# Mutating a nanobody against an FeS-binding protein

The target is an FeS-binding protein, or possibly one domain of it.

Target sequence: MASLKVHITFPEEKIREPIIYQIGKDYKLITNIRRADVTEKTGWVDLELTGEPAEIERAVEDLKKKGVKVDPIERNIIE

Starting nanobody, numbered sequentially along the chain: QVQLQESGGGLVQAGGSLRLSCAASGSIYRISLMGWYRQAPGKEREQVAGIFSSGITFYADSVKGRFTISRDNDTVYLQMNSLKPEDTAVYYCAALVRLGPDYRDTTTYWGQGTQVTVSS

This is the structural model for those sequences.
Amino acid sequence: MASLKVHITFPEEKIREPIIYQIGKDYKLITNIRRADVTEKTGWVDLELTGEPAEIERAVEDLKKKGVKVDPIERNIIE
Amino acid sequence: QVQLQESGGGLVQAGGSLRLSCAASGSIYRISLMGWYRQAPGKEREQVAGIFSSGITFYADSVKGRFTISRDNDTVYLQMNSLKPEDTAVYYCAALVRLGPDYRDTTTYWGQGTQVTVSS
Repeated sequence: MASLKVHITFPEEKIREPIIYQIGKDYKLITNIRRADVTEKTGWVDLELTGEPAEIERAVEDLKKKGVKVDPIERNIIE
Repeated sequence: QVQLQESGGGLVQAGGSLRLSCAASGSIYRISLMGWYRQAPGKEREQVAGIFSSGITFYADSVKGRFTISRDNDTVYLQMNSLKPEDTAVYYCAALVRLGPDYRDTTTYWGQGTQVTVSS
């Protein structure tokens, strides 16, 4: 069980897609939104992914394939 | 076919250090997550440390501050300092391997394990 925090930036065409829901549905992870700022045209989310490391890694790859920008936030934690 | 080859295990006195290495080889499109697990007799295999493809590391609470994971391409290292008898186990390298372009076709490969024995 590990945790990874990522900063996700949504391009305008992805703002209305339920990307966070899809990740929570498709992976055995706890998806915790830490901060967010989302309007009709712009958005970002700081998302914390908690679960098995392999699931976390797969989910991050899936996020990138879904067309959002994913930037890891440095974190030295197994909590 | 993918192989993980471990080295660096052995017998060491409490307070000592060991450095484990694990090199991956074979027909590999990409290795993303790499890490170390350990299993003591009669216990379940437990996570020790890992390093995500981003370079972010994570550690079990029992080894934090004493162990350091690092990675150079397809080789992962575990520097183990201030070893305790409780660290005695077989240590396994693990890697999340993608064999082709489909990022969803990933499989975890395991090394054969290397014995670490810490005497008091």

All structures here are predictions, and every binding outcome is inferred from them rather than measured.

## F52L

Problem: Binder F52, in CDR2, packs against target L4, P53, I56 and E57. Is F52L predicted to enhance affinity, reduce it or leave it unchanged?

Solution: Reduce it greatly. No reliable pose emerges. Leucine probably cannot reproduce the ring's fit against this largely nonpolar patch.

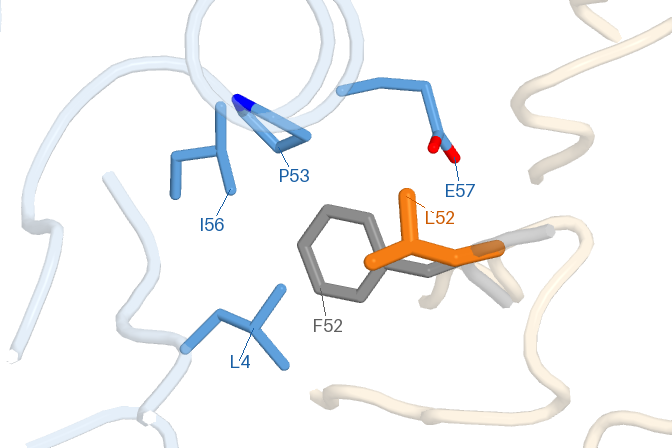
F52L overlaid on the earlier pose near target L4, P53, I56 and E57, with the old side chain gray, the new one orange and target residues blue. Each close-up shows one of several predicted models, with close polar atoms joined by dashes; a bond that most other predictions lack is treated as absent in the text.

## R98G

Problem: Binder R98, in CDR3, only grazes target E61. What is the predicted effect of R98G on binding?

Solution: Negative, and strongly so, with no dependable placement. So faint a contact hardly explains this. Glycine may loosen the loop, and it removes a positive charge near an acidic surface.

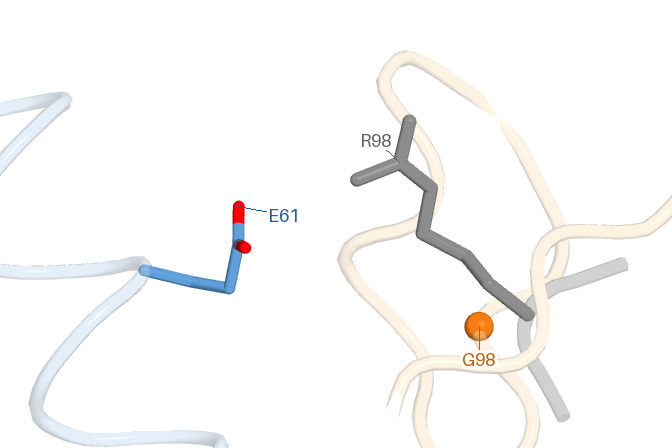
R98G overlaid on the earlier pose, beside target E61.

## S54V, P101D and T106D

Problem: Binder S54, in CDR2, touches target P72. In CDR3, P101 has no lasting contact and T106 hydrogen-bonds to target R58. Are S54V, P101D and T106D together predicted to harm binding?

Solution: No, they are likely beneficial, and this becomes the current lead. V54 reaches target L4 as well as P72, and D106 forms a salt bridge with target R58. D101 stays unengaged, and binder F52 loses target E57. Extra nonpolar packing and charge pairing could both help, but their shares are unknown.

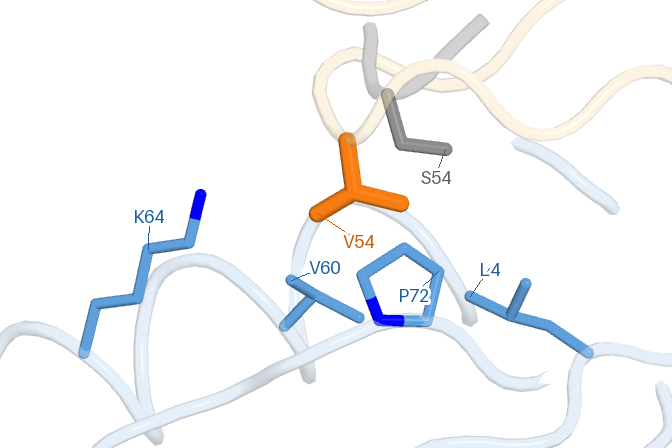
S54V with target L4, V60, K64 and P72.

## L96F

Problem: Binder L96, in CDR3, rests on target A54 and E57. Is the L96F design predicted to bind worse than the current lead?

Solution: Yes, far worse, and its pose is uncertain. The ring may be too bulky against the target helix.

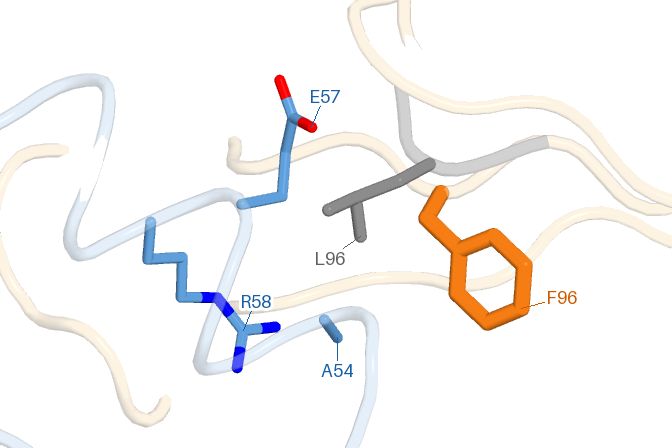
L96F overlaid on the earlier pose, near target A54, E57 and R58.

## L96F, Y103L and D106T

Problem: In binder CDR3, L96 touches target A54 and E57, and D106 pairs with target R58. Y103 lies along target E61, D62 and K65, hydrogen-bonding to D62. If the current lead acquires L96F, Y103L and D106T, which way does predicted binding move?

Solution: Sharply downward. The pose shifts, leaving F96 on target A54, L103 on E61 and D62, and T106 hydrogen-bonded to R58. Binder R98 loses a salt bridge to target E61. L96F is damaging alone, so the other mutations cannot be judged.

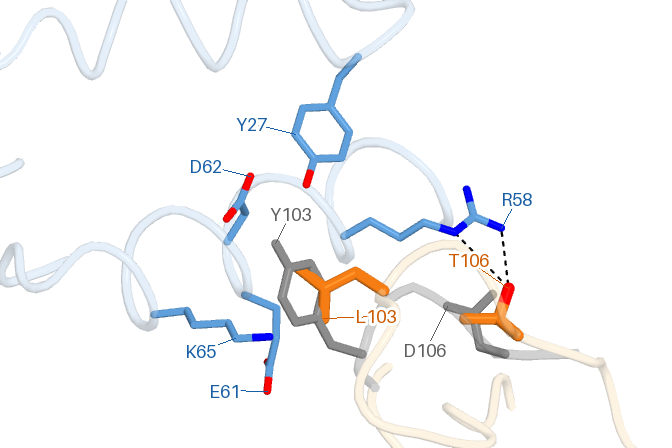
Y103L and D106T with target Y27, R58, E61, D62 and K65.

## F58M, Y103K and D106E

Problem: Binder F58, in CDR2, covers target A2 and P53, while Y103 meets target E61, D62 and K65, and D106 meets R58. Is the modelled effect of F58M, Y103K and D106E enhancing, neutral or detrimental?

Solution: Very detrimental, with no convincing pose. Replacing two rings with flexible chains may cost packing, but no single mutation can be blamed.

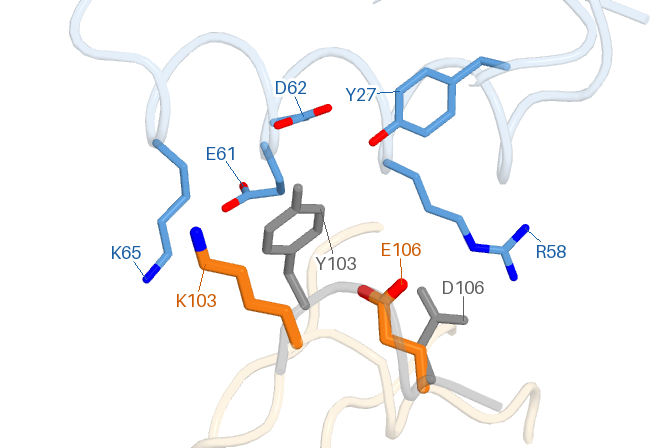
Y103K and D106E overlaid on the earlier pose, near target Y27, R58, E61, D62 and K65.

## F52W

Problem: Binder F52 now contacts target L4, P53 and I56. What is the expected effect of F52W on binding?

Solution: Strongly negative. The binder cannot be placed with confidence. Since both leucine and the larger tryptophan fare badly, the site seems to select for shape as well as hydrophobicity.

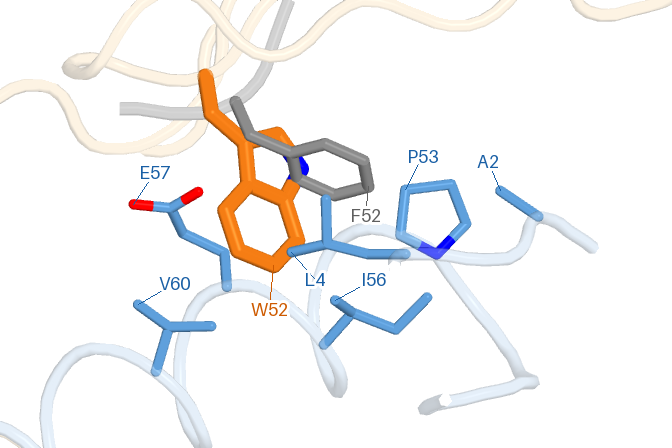
F52W overlaid on the earlier pose, near target A2, L4, P53, I56, E57 and V60.

## F58A

Problem: Binder F58 packs against target A2 and P53. Is F58A likely to harm predicted binding?

Solution: Yes, severely. A58 instead meets target N76 and I78, and binder Q47 and Y59 also engage I78. Binder F52 regains target E57, but V54 loses target L4 and P72. Contacts with the target's tail apparently cannot replace the ring's packing.

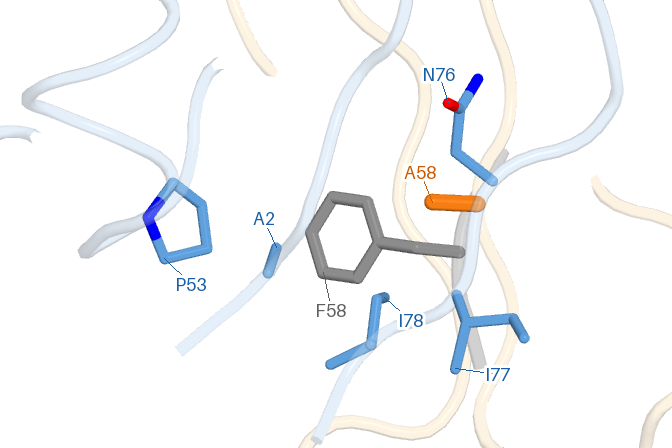
F58A with target A2, P53, N76, I77 and I78.

## V54M and I56V

Problem: In CDR2, binder V54 and I56 both touch target L4 and P72. Is the design with V54M and I56V expected to bind worse than the current lead?

Solution: No, better, and it takes over as the current lead. M54 spreads across target V60, V70, D71 and P72, while V56 keeps L4. Methionine's reach plausibly gains nonpolar surface, though neither mutation is tested alone.

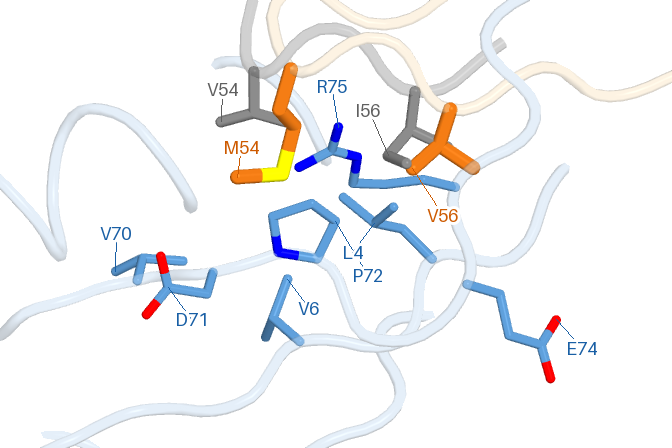
V54M and I56V with target L4, V6, V70, D71, P72, E74 and R75.

## F52S and L96V

Problem: Binder F52 sits on target L4, P53 and I56, and binder L96 on target A54 and E57. Where would F52S with L96V take predicted binding?

Solution: Far downward, with no trustworthy pose. Both side chains shrink, probably leaving gaps, but their effects cannot be separated.

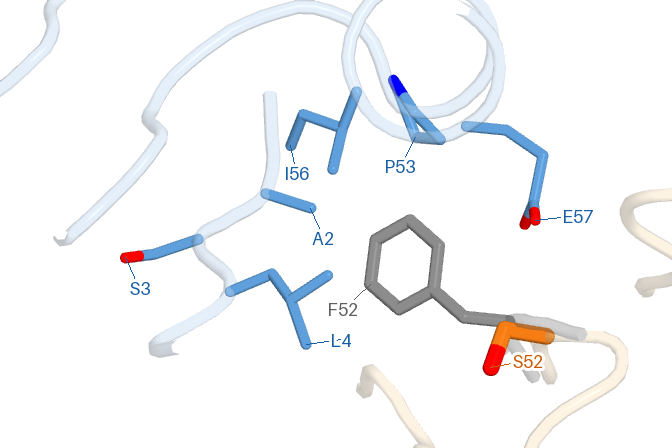
F52S overlaid on the earlier pose, near target A2, S3, L4, P53, I56 and E57.

## L96F alongside M54 and V56

Problem: Binder L96 still touches target A54 and E57. In this background, is L96F predicted to be enhancing, neutral or detrimental?

Solution: Detrimental. F96 adds target R58, but binder Y103 loses target D62 and binder M54 loses target V60. The ring seems to fit at its neighbors' expense.

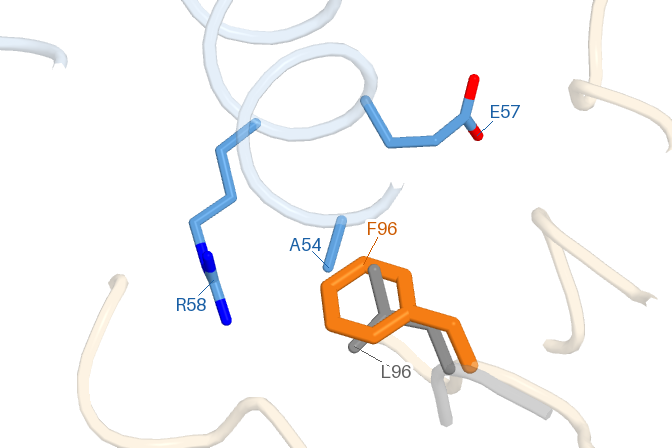
L96F with target A54, E57 and R58.

## D106Y

Problem: Binder D106 forms a salt bridge with target R58. Is the computed effect of D106Y on binding positive, negative or neutral?

Solution: Heavily negative. Y106 leaves target R58 for E61. Binder L33 and F52 gain contacts with target E57, and M54 with target V6, to no avail. A bulky, uncharged ring probably suits the arginine's surroundings poorly.

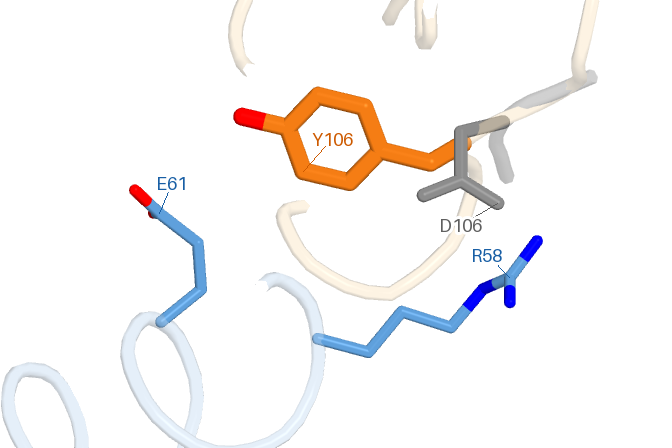
D106Y with target R58 and E61.

## S32N, F58G and Y103H

Problem: Binder S32, in CDR1, touches target E57. Binder F58 covers target A2 and P53, and Y103 spans target E61, D62 and K65. Are S32N, F58G and Y103H together expected to hurt binding?

Solution: Yes, badly, and no reliable pose is found. Given F58A, losing that ring is a plausible cause, though the other mutations may contribute.

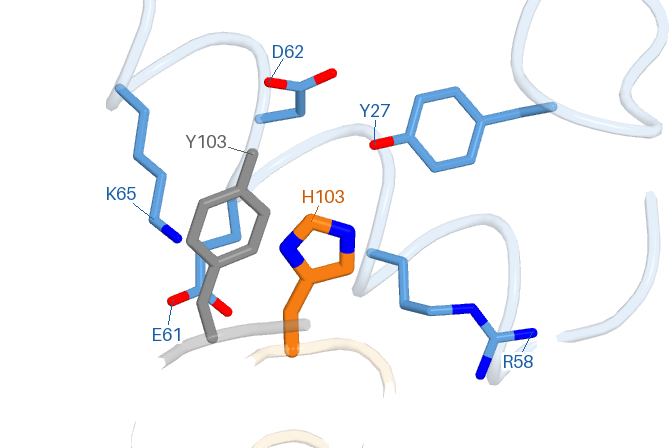
Y103H overlaid on the earlier pose, near target Y27, R58, E61, D62 and K65.

## Y103P

Problem: Binder Y103 packs along target E61, D62 and K65 and hydrogen-bonds to D62. Is the Y103P design predicted to bind worse than the current lead?

Solution: No, better, so it becomes the current lead. P103 touches the same residues without the hydrogen bond. Binder D101 gains a backbone hydrogen bond to target K65, F52 gains target E57 and L96 gains target R58, although D106 loses its salt bridge. Proline may hold CDR3 in a shape that suits the helix.

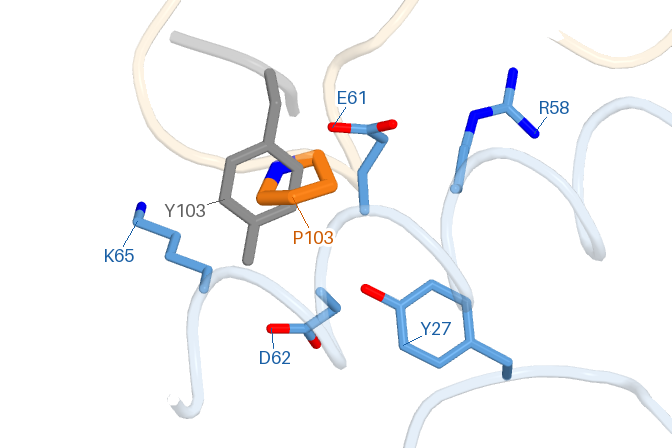
Y103P with target Y27, R58, E61, D62 and K65.

## L96I

Problem: Binder L96 now touches target A54, E57 and R58. With L96I, which way would modelled binding move?

Solution: Downward. I96 keeps only target A54, and binder F52 loses target E57. Binder D106 trades its packing and backbone hydrogen bond with target R58 for a salt bridge, and binder R104 hydrogen-bonds to the target D26 backbone. Branching nearer the backbone probably spoils leucine's fit.

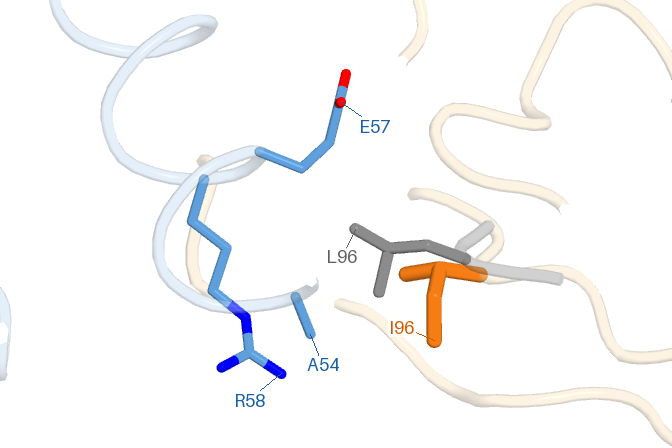
L96I with target A54, E57 and R58.

## F52Y

Problem: Binder F52 packs against target L4, P53, I56 and E57. Is F52Y predicted to enhance affinity, reduce it or leave it unchanged?

Solution: Reduce it greatly. The pose shifts, putting Y52 on target D26 and Y27 with hydrogen bonds to E55 and R58. Binder R30 loses its salt bridge to target E61, F58 loses target A2 and L96 loses target R58. The original snug site apparently cannot accommodate a hydroxyl.

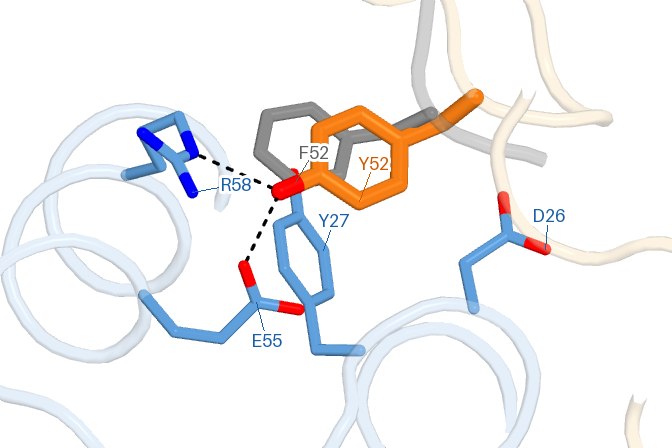
F52Y with the old binder overlaid on the new pose, near target D26, Y27, E55 and R58.

## What this target wants

The best design carries S54M, I56V, P101D, Y103P and T106D. It has a confidently modelled interface and is predicted to bind far better than the start.

Final sequence: QVQLQESGGGLVQAGGSLRLSCAASGSIYRISLMGWYRQAPGKEREQVAGIFSMGVTFYADSVKGRFTISRDNDTVYLQMNSLKPEDTAVYYCAALVRLGDDPRDDTTYWGQGTQVTVSS

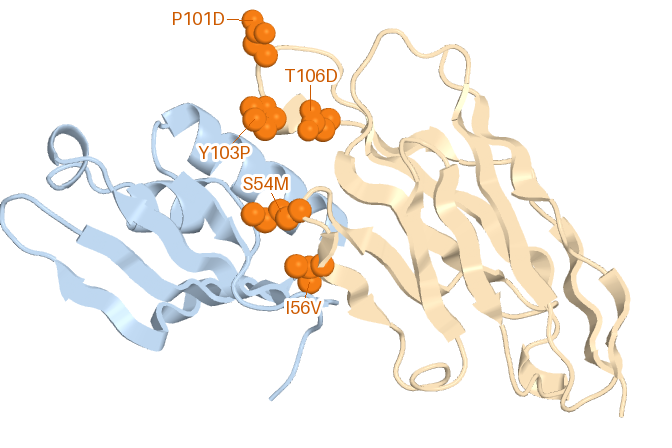
The final complex, with the target pale blue, the binder pale orange and side chains that differ from the start as orange spheres.

In binder CDR2, the predictions favor phenylalanine at 52, against target L4, P53, I56 and E57, and at 58, over target A2 and P53. They also favor methionine at 54, reaching target V6 and V70 through P72, paired with valine at 56.

Along the target helix, they favor binder leucine at 96, proline at 103 and aspartate at 106 near target R58, although that salt bridge appears dispensable. Binder R30 and R98 pair with target E61, while binder S53 hydrogen-bonds to target E57 and D101 to target K65.

The predictions argue against reshaping binder F52 or L96, stripping the side chain from F58 or R98, and placing tyrosine at 106. New contacts appear to help only when the central packing survives.